Q: The target is a bacterial transcriptional regulator of the Crp/Fnr family, and the binder is a nanobody (VHH).

Target sequence: MVKIEDLKRINLLRDIPVHLLEILAKEAQLNIYGVNTQLITIHESVDNFFMLIMGQVAVKKELTPKVDIIFDYIQSGSSFGTSALLEGSTASYTAVCQEPCEAITLSGKRIRELFKESHELAYYMLQGAARQYKNKMDIRAKMIMKTLDENPELKKDIHDIEDLTHVI

Starting nanobody: QVQLVESGGGLVQAGGSLRLSCAASGFTLSDHRNAWYRQAPGKQRELVAAINAEGNLNYADFVKGRFTISRGNAKNTVYLQMNSLSVEDTAVYYCATLEPLPFGANERYWGQGTQVTVSS

This is the structural model for those sequences.
């Protein structure tokens, strides 16, 4: 049911050759989720890799019973649950639909089997995942440095601020 | 310039049928992903059905085969055929289209909505 054109909308897959997209399309499902659906639950296994076609997903973690911290908003064209690409991963965050969502899903177990069958697929998908992690790390490092510049009192509690500035 | 105009809503008895239409102007519907959403008073908006440029269809689980999304390319119109309607289907139904933008971004355009009321 998933078409190659749907997969081409996904940033993580942008460099993947068409013949590999055909493999993914045969294994993928296209689903609709309502507002407030928890697609990934903290401390549980991450069983699916998700690619968002429409909607928005918040990535959050409970700080206290009354306070959640939102670390990221996943937009149309972006992916989440990338730890499903790695064996034995449990979620360190909760992912919740902020509006009605349409997403492509792939079973983590099935993706890992496909990686063993095609190292070419593994190369491109893992390269895409690495690019995504690097981009998110770069953005977060800049936000930390901006926060420290705007709140000098926080710098007094950090022993090695230089390590934060060497993140590329 | 981009407009989506819904029509075909109204009052219908439970078990009945309605066909909603969404006419597009200012762009070609078949080049885009199109969707129907709905929202009842006091409830969260729901994605009902979607159709991509290649005609691939997707439905929310609550549809349970009762609704069919389709596209009439000659009329630049997307449709929602709704059968076996129940009171829970009462809502304003909105047409939306997803326009791709540079660098993988997307923009969503909405119609004004059409009221569907299902009486028992």
């Amino acid at each position: 049911m998933v078409k190659i054109e749907d997969l081409k909308r996904i940033n993580l897959l942008r460099d993947i050759p068409v013949h590999l997209l055909e493999i993914l399309a045969k294994e993928a499902q296209l689903n609709i989720y309502g507002v407030n659906t928890q697609l990934i639950t903290i401390h549980e296994s991450v069983d699916n890799f998700f690619m968002l076609i429409m909607g928005q997903v918040a990535v959050k973690k409970e700080l206290t019973p009354k306070v959640d911290i939102i670390f990221d908003y996943i937009q149309s064209g972006s992916s989440f649950g990338t730890s499903a690409l790695l064996e034995g991963s449990t979620a360190s965050y909760t992912a919740v639909c902020q509006e009605p969502c349409e997403a492509i899903t792939l079973s983590g177990k099935r993706i890992r089997e496909l990686f063993k069958e095609s190292h070419e697929l593994a190369y491109y998908m893992l390269q895409g995942a690495a690019r995504q992690y690097k981009n998110k790390m770069d953005i977060r490092a800049k936000m930390i440095m901006k926060t420290l510049d705007e709140n000098p009192e926080l710098k007094k509690d950090i022993h090695d601020i230089e390590d934060l500035t060497h993140v590329i | 310039q981009v407009q989506l105009v819904e029509s075909g809503g109204g009052l219908v008895q439970a078990g009945g049928s309605l066909r909603l239409s969404c006419a597009a102007s200012g762009f070609t519907l078949s080049d885009h992903r199109n969707a129907w959403y709905r929202q009842a008073p006091g409830k969260q908006r729901e994605l009902v059905a979607a159709i991509n440029a290649e005609g691939n269809l997707n439905y929310a689980d609550f549809v349970k085969g009762r609704f069919t999304i389709s596209r009439g390319n000659a009329k630049n119109t997307v449709y929602l055929q709704m059968n076996s309607l129940s009171v829970e289907d009462t809502a304003v139904y909105y047409c939306a289209t997803l326009e791709p933008l540079p660098f993988g971004a997307n923009e969503r355009y909405w119609g004004q909505g059409t009221q569907v009321t299902v009486s028992s």

Where on the target does the nanobody sit?

A: The site includes the target's N-terminus and a helix bearing Glu5, Asp6 and Arg9. It extends over hydrophobic strand residues, Leu30, Ile32, Ile53 and Met54, and takes in Ser76, Glu99, Pro100 and Glu102. Numbering runs sequentially along each chain, without an antibody scheme. All structures and outcomes here are computed predictions, and none is an experimental measurement. Each trial is compared with the working design, meaning the best one so far.

Q: What does E54K, in CDR2, do?

A: It is predicted to destabilize the complex greatly. The binder's Glu54 rests against the target's Glu5, placing two negative charges close together. Lysine might seem a natural remedy, yet the variant has no reliably placed binding pose. The original contacts don't explain this loss, and Glu54 stays.

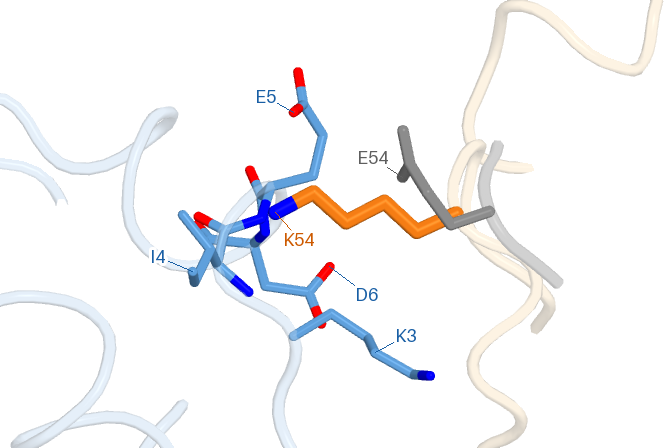
E54K is overlaid on the earlier pose near target Lys3, Glu5 and Asp6, with the old side chain gray, the new one orange and target residues blue. Only one of the repeated predictions is pictured each time, with dashes for its possible hydrogen bonds; the description keeps to bonds found in a majority of the models.

Q: How about R33Q, in CDR1?

A: The prediction is a much less stable complex. The binder's Arg33 forms salt bridges with target Asp6 and Glu102 while lying against Ile53 and Met54. Glutamine is shorter and neutral, so it probably cannot hold those two acids, and no dependable pose emerges. Arg33 is kept.

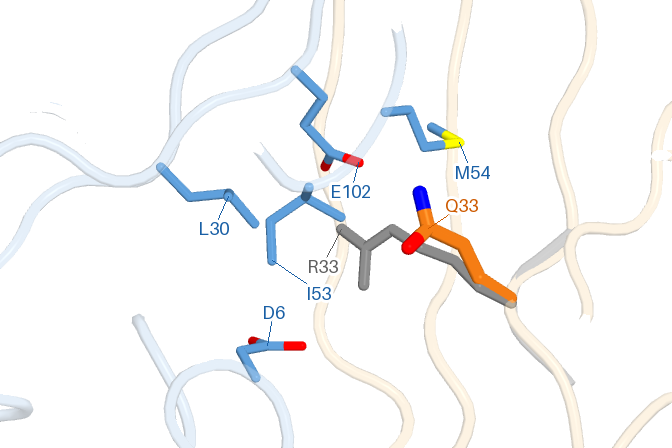
R33Q is overlaid on the earlier pose among target Asp6, Ile53, Met54 and Glu102.

Q: What happens with Y59I, in CDR2?

A: Predicted stability is essentially unchanged. The binder's Tyr59 only grazes the target's Ile32, and isoleucine does the same. The position seems too peripheral for this exchange to matter, and the working design retains tyrosine.

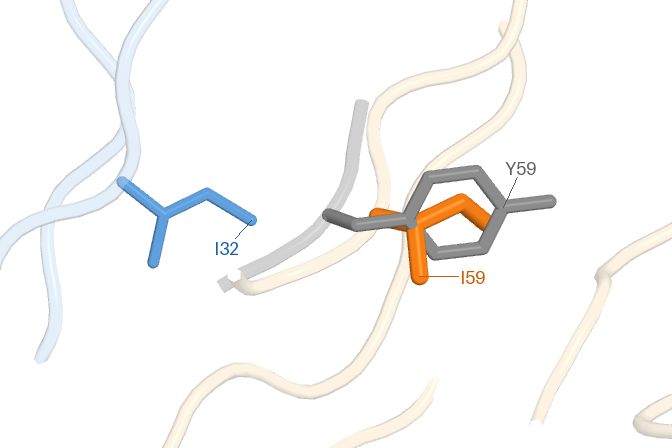
Y59I is shown beside target Ile32.

Q: And N56S, in the same loop?

A: This substitution is predicted to destabilize the complex severely. The binder's Asn56 hydrogen bonds to target Asp6 and the backbone of Met1, and it leans on Lys3. Serine is also polar, but may be too short to reproduce the amide's bonds. The variant cannot be placed with confidence, so Asn56 remains.

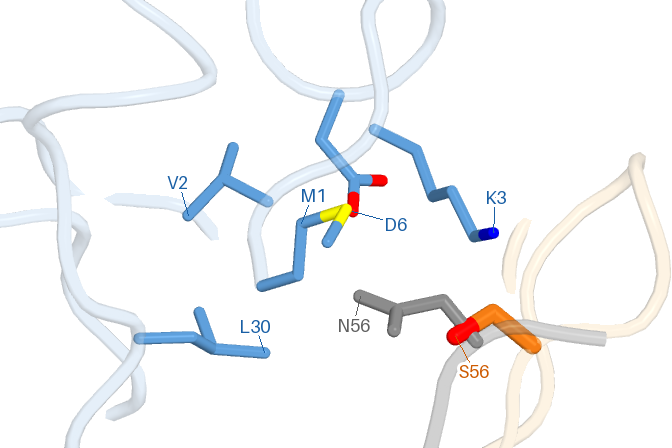
N56S is shown with target Met1, Lys3 and Asp6.

Q: What does R33M give?

A: A large predicted destabilization. Methionine could in principle mimic the way the binder's Arg33 lies against target Ile53 and Met54, but it offers no charge to Asp6 or Glu102. No convincing pose results, which suggests that a flexible hydrophobic chain is not enough here. The substitution is dropped.

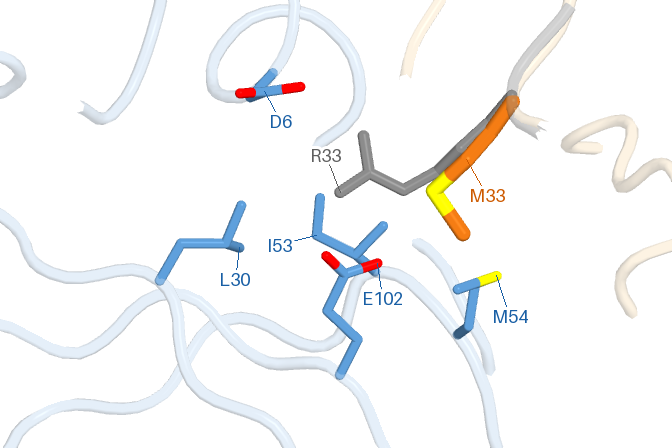
R33M is superimposed on the earlier pose near target Asp6, Ile53, Met54 and Glu102.

Q: And R33F?

A: Phenylalanine is also predicted to destabilize the complex greatly. Its ring supplies hydrophobic surface but cannot replace arginine's salt bridges to target Asp6 and Glu102, and the binding pose is again uncertain. The missing positive charge is the likeliest common cause for glutamine, methionine and phenylalanine. Arginine stays.

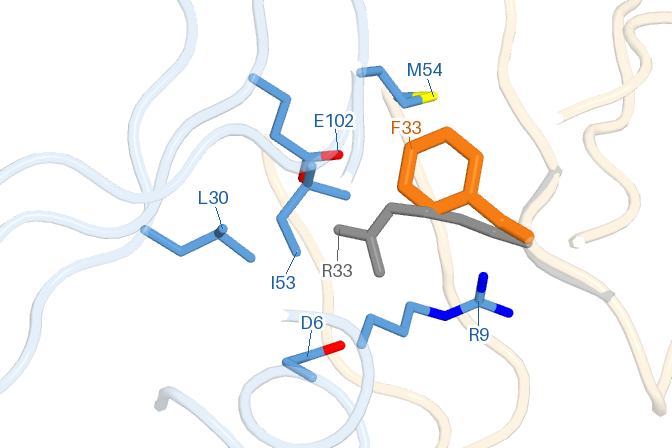
R33F is laid onto the earlier pose among target Asp6, Arg9, Ile53, Met54 and Glu102.

Q: How does N58Y, in CDR2, fare?

A: The modelled complex is far less stable. The binder's Asn58 fits against target Leu30, Ile32 and Glu102, and hydrogen bonds to that glutamate. Tyrosine may be too large to keep this arrangement, although without a trustworthy pose that is only an inference. The starting sequence is still the working design.

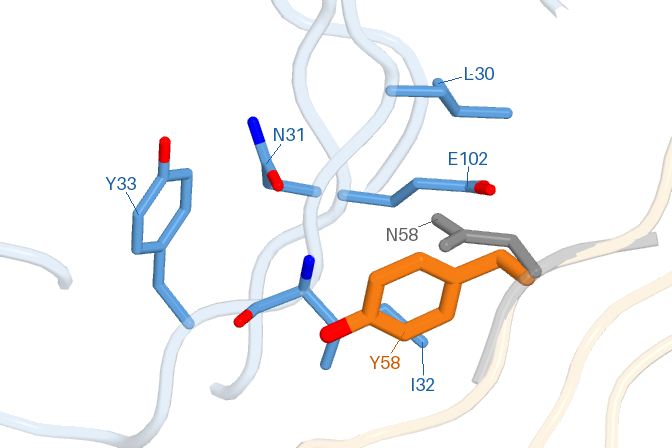
N58Y is overlaid on the earlier pose beside target Leu30, Ile32 and Glu102.

Q: What about P100S, in the binder's CDR3?

A: It is predicted to stabilize the complex. The binder's proline only brushes target Arg9, whereas serine hydrogen bonds to it. Meanwhile the binder's Asn106 loses its own hydrogen bond to Arg9, so the gain is not simply an extra bond. Removing proline's backbone constraint may let the loop meet Arg9 more comfortably. P100S joins the working design.

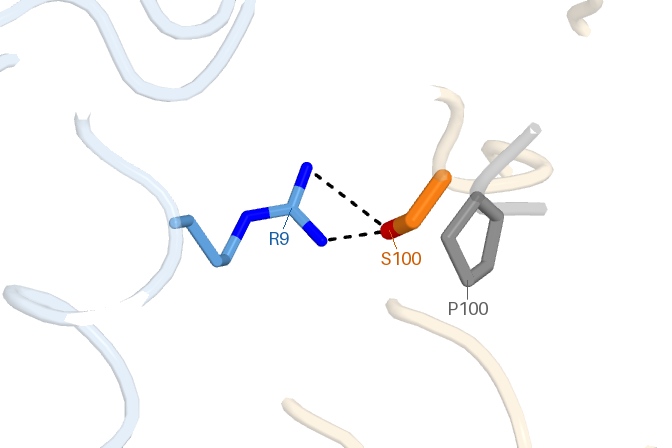
P100S is shown next to target Arg9.

Q: What is the effect of F103Y, also in CDR3?

A: The complex gains predicted stability. The binder's Phe103 lies against target Asn11. Tyrosine keeps that contact, also reaches Ile10 and Arg14, and hydrogen bonds to the Arg14 backbone. The added hydroxyl plausibly gives the ring a polar attachment while preserving its packing surface. F103Y is carried forward with P100S.

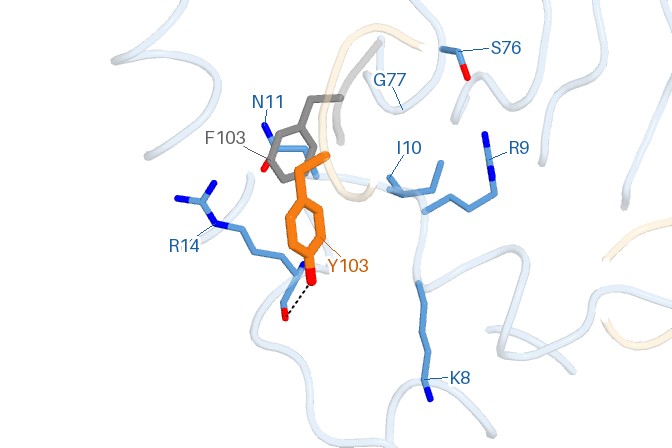
F103Y is shown with target Ile10, Asn11 and Arg14.

Q: How does S100Y compare?

A: Tyrosine here is predicted to stabilize the complex further. With Tyr103 present, the binder's Ser100 makes only a glancing contact with target Arg9, while Tyr100 packs against it. Aromatic rings suit arginine's long chain and flat charged group, which may account for the gain.

Other contacts shift too. The binder's Tyr37 gains packing against target Met54 as Leu47 loses it, and the binder's Leu98 meets target Ser76. The binder's Tyr103 gives up its packing against target Asn11 and Arg14. The working design now carries Tyr100 and Tyr103.

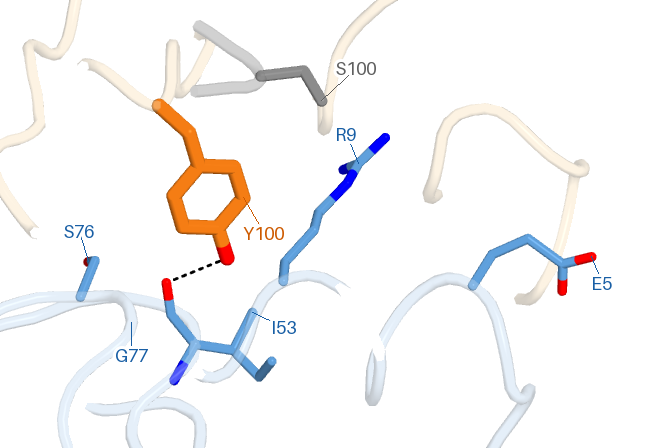
S100Y is shown near target Glu5, Arg9 and Ser76.

Q: What does R33Q do in this background?

A: Once again, the predicted destabilization is large. The binder's Arg33 still bridges target Asp6 and Glu102 and contacts Ile53 and Met54, and glutamine again leaves no reliable pose. The CDR3 tyrosines apparently cannot compensate, so Arg33 is retained.

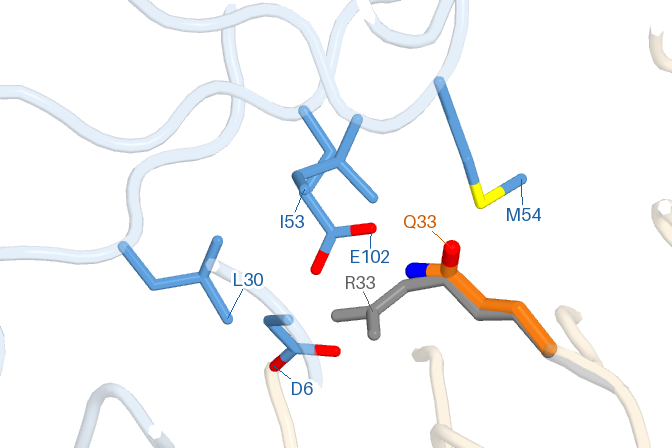
R33Q is superimposed on the working design's pose near target Asp6, Ile53, Met54 and Glu102.

Q: And A53S, in CDR2?

A: It leaves predicted stability about where it is. The binder's Ala53 has no consistent target contact, while serine hydrogen bonds to target Glu5. However, the binder's Asn58 loses its packing against target Glu102. These changes may cancel, or the new bond may be worth little in competition with water. Alanine stays.

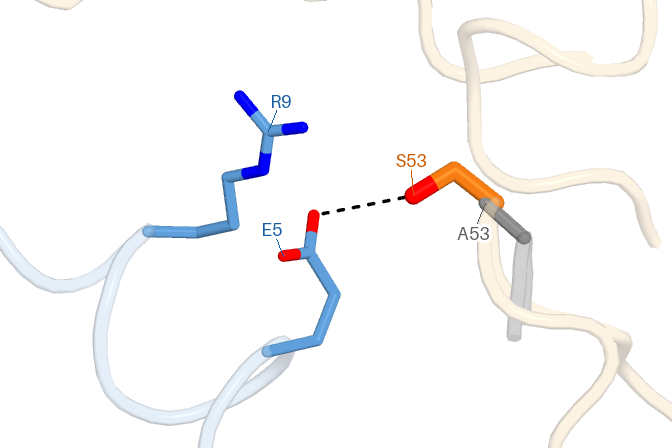
A53S is shown with target Glu5 and Arg9.

Q: What follows from N52D, next door?

A: A sharp fall in predicted stability. The binder's Asn52 touches target Asp6 and hydrogen bonds to it. Aspartate has nearly the same shape, but lacks the amide donor and puts a negative charge beside that acid. Elsewhere, binder Asn106 gains a hydrogen bond to target Ser76, and binder Leu47 loses contact with target Glu102. Repulsion and the lost bond to Asp6 probably dominate, and Asn52 is kept.

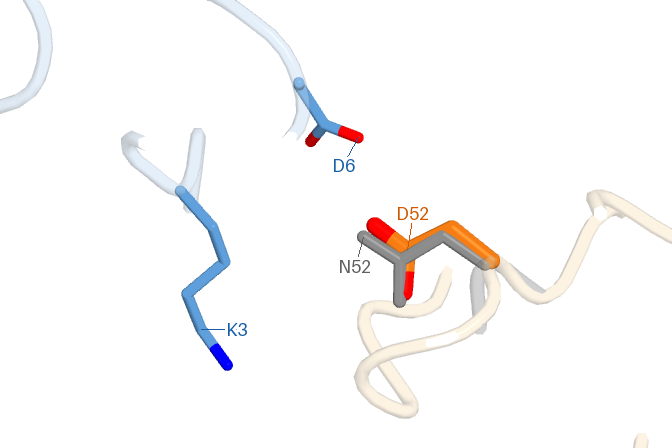
N52D is shown beside target Lys3 and Asp6.

Q: How about L98Y, in CDR3?

A: It is predicted to destabilize the complex. Like the binder's Leu98, tyrosine sits against target Met54 and Ser76, and it adds a hydrogen bond to the backbone of target Gly55. The binder's Tyr103 also regains target Asn11 and Arg14. But binder Tyr37 loses target Met54, and binder Leu47 trades target Glu102 for Met54. The larger ring may disturb packing around that methionine, though the contacts don't settle the cause. Leucine remains.

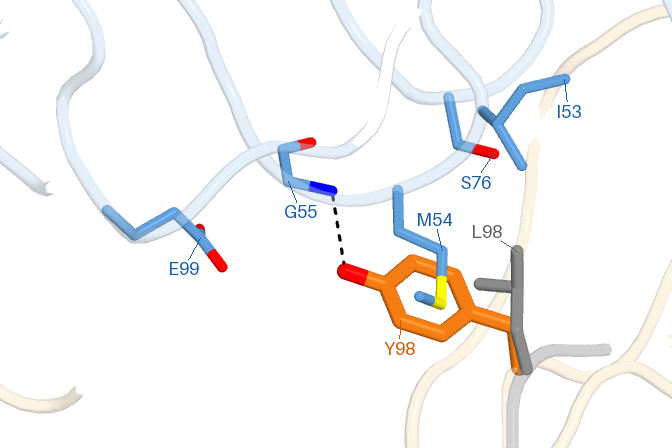
L98Y is shown among target Met54, Gly55 and Ser76.

Q: What does E54Y do?

A: The computed complex becomes less stable. The binder's Glu54 lies near the negative charges of target Glu5 and Asp6. Tyrosine removes that apparent conflict and still packs against Glu5, so the contacts leave the loss unexplained, as they do for lysine. The working design keeps glutamate.

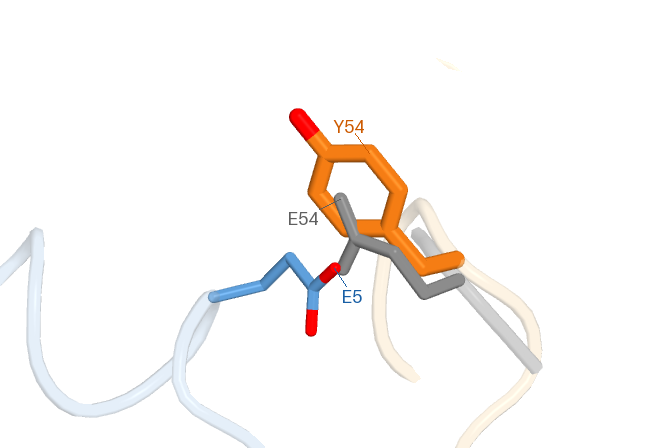
E54Y is shown next to target Glu5.

Q: And N58Q?

A: This substitution is predicted to destabilize the complex greatly. Glutamine keeps the amide of the binder's Asn58 but adds a methylene, and the variant has no well-defined pose. Together with the tyrosine result, this suggests that fitting against target Leu30 and Ile32 while bonding to Glu102 depends on a short side chain. Asn58 stays.

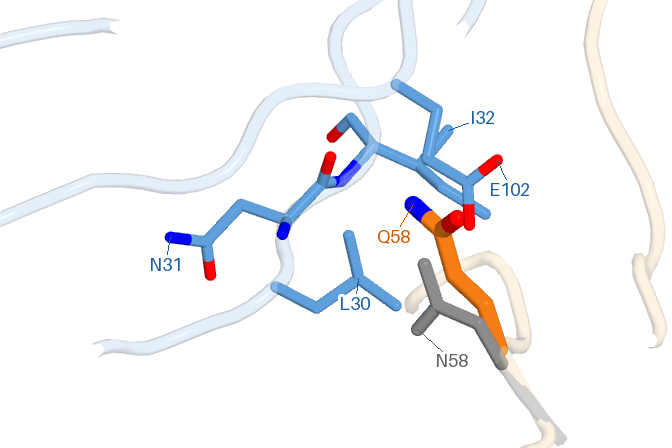
N58Q is laid onto the earlier pose near target Leu30, Ile32 and Glu102.

Q: Which design comes out best overall?

A: The one carrying P100Y/F103Y. It is predicted to form a far more stable complex than the starting nanobody, and its interface is modelled with confidence.

Final sequence: QVQLVESGGGLVQAGGSLRLSCAASGFTLSDHRNAWYRQAPGKQRELVAAINAEGNLNYADFVKGRFTISRGNAKNTVYLQMNSLSVEDTAVYYCATLEYLPYGANERYWGQGTQVTVSS

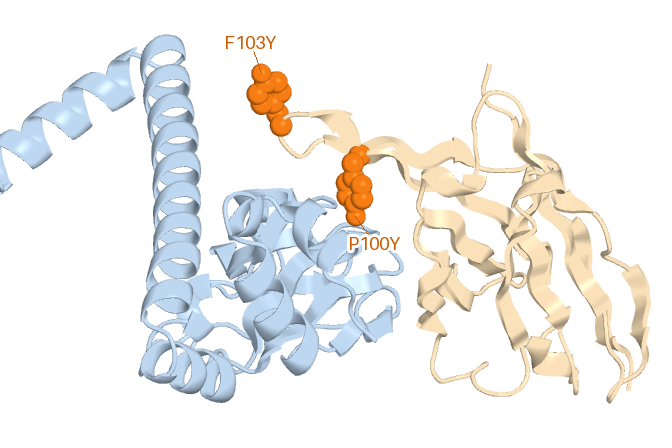
The whole final complex shows the target in pale blue and the binder in pale orange, with the P100Y/F103Y side chains as orange spheres.

Q: So what does this target want from a binder?

A: The predictions favor a long, positive side chain at binder position 33, where arginine joins target Asp6 and Glu102. They also favor short, neutral amides in CDR2: Asn52 for target Asp6, Asn56 for the target's N-terminus, and Asn58 for target Glu102. Around these, binder Ala35, Tyr37 and Leu98 cover target Met54, binder Leu47 and Ala60 meet target Ile32, and binder Arg108 pairs with target Glu99. Of that surrounding group, only Leu98 is tested.

The predicted gains come from CDR3, with tyrosine at position 100 against target Arg9 and tyrosine at 103. The contacts of Tyr103 vary between models, so its role in the final design is less clear. The substitutions tried at binder positions 53 and 59 make little difference.

The predictions argue against removing the charge at binder position 33, placing an acid at 52, shortening 56, or enlarging 58 or 98. They also favor Glu54 over lysine or tyrosine despite its acidic neighbours, so relieving an apparent repulsion, like adding a hydrogen bond, needs to be judged across the whole interface.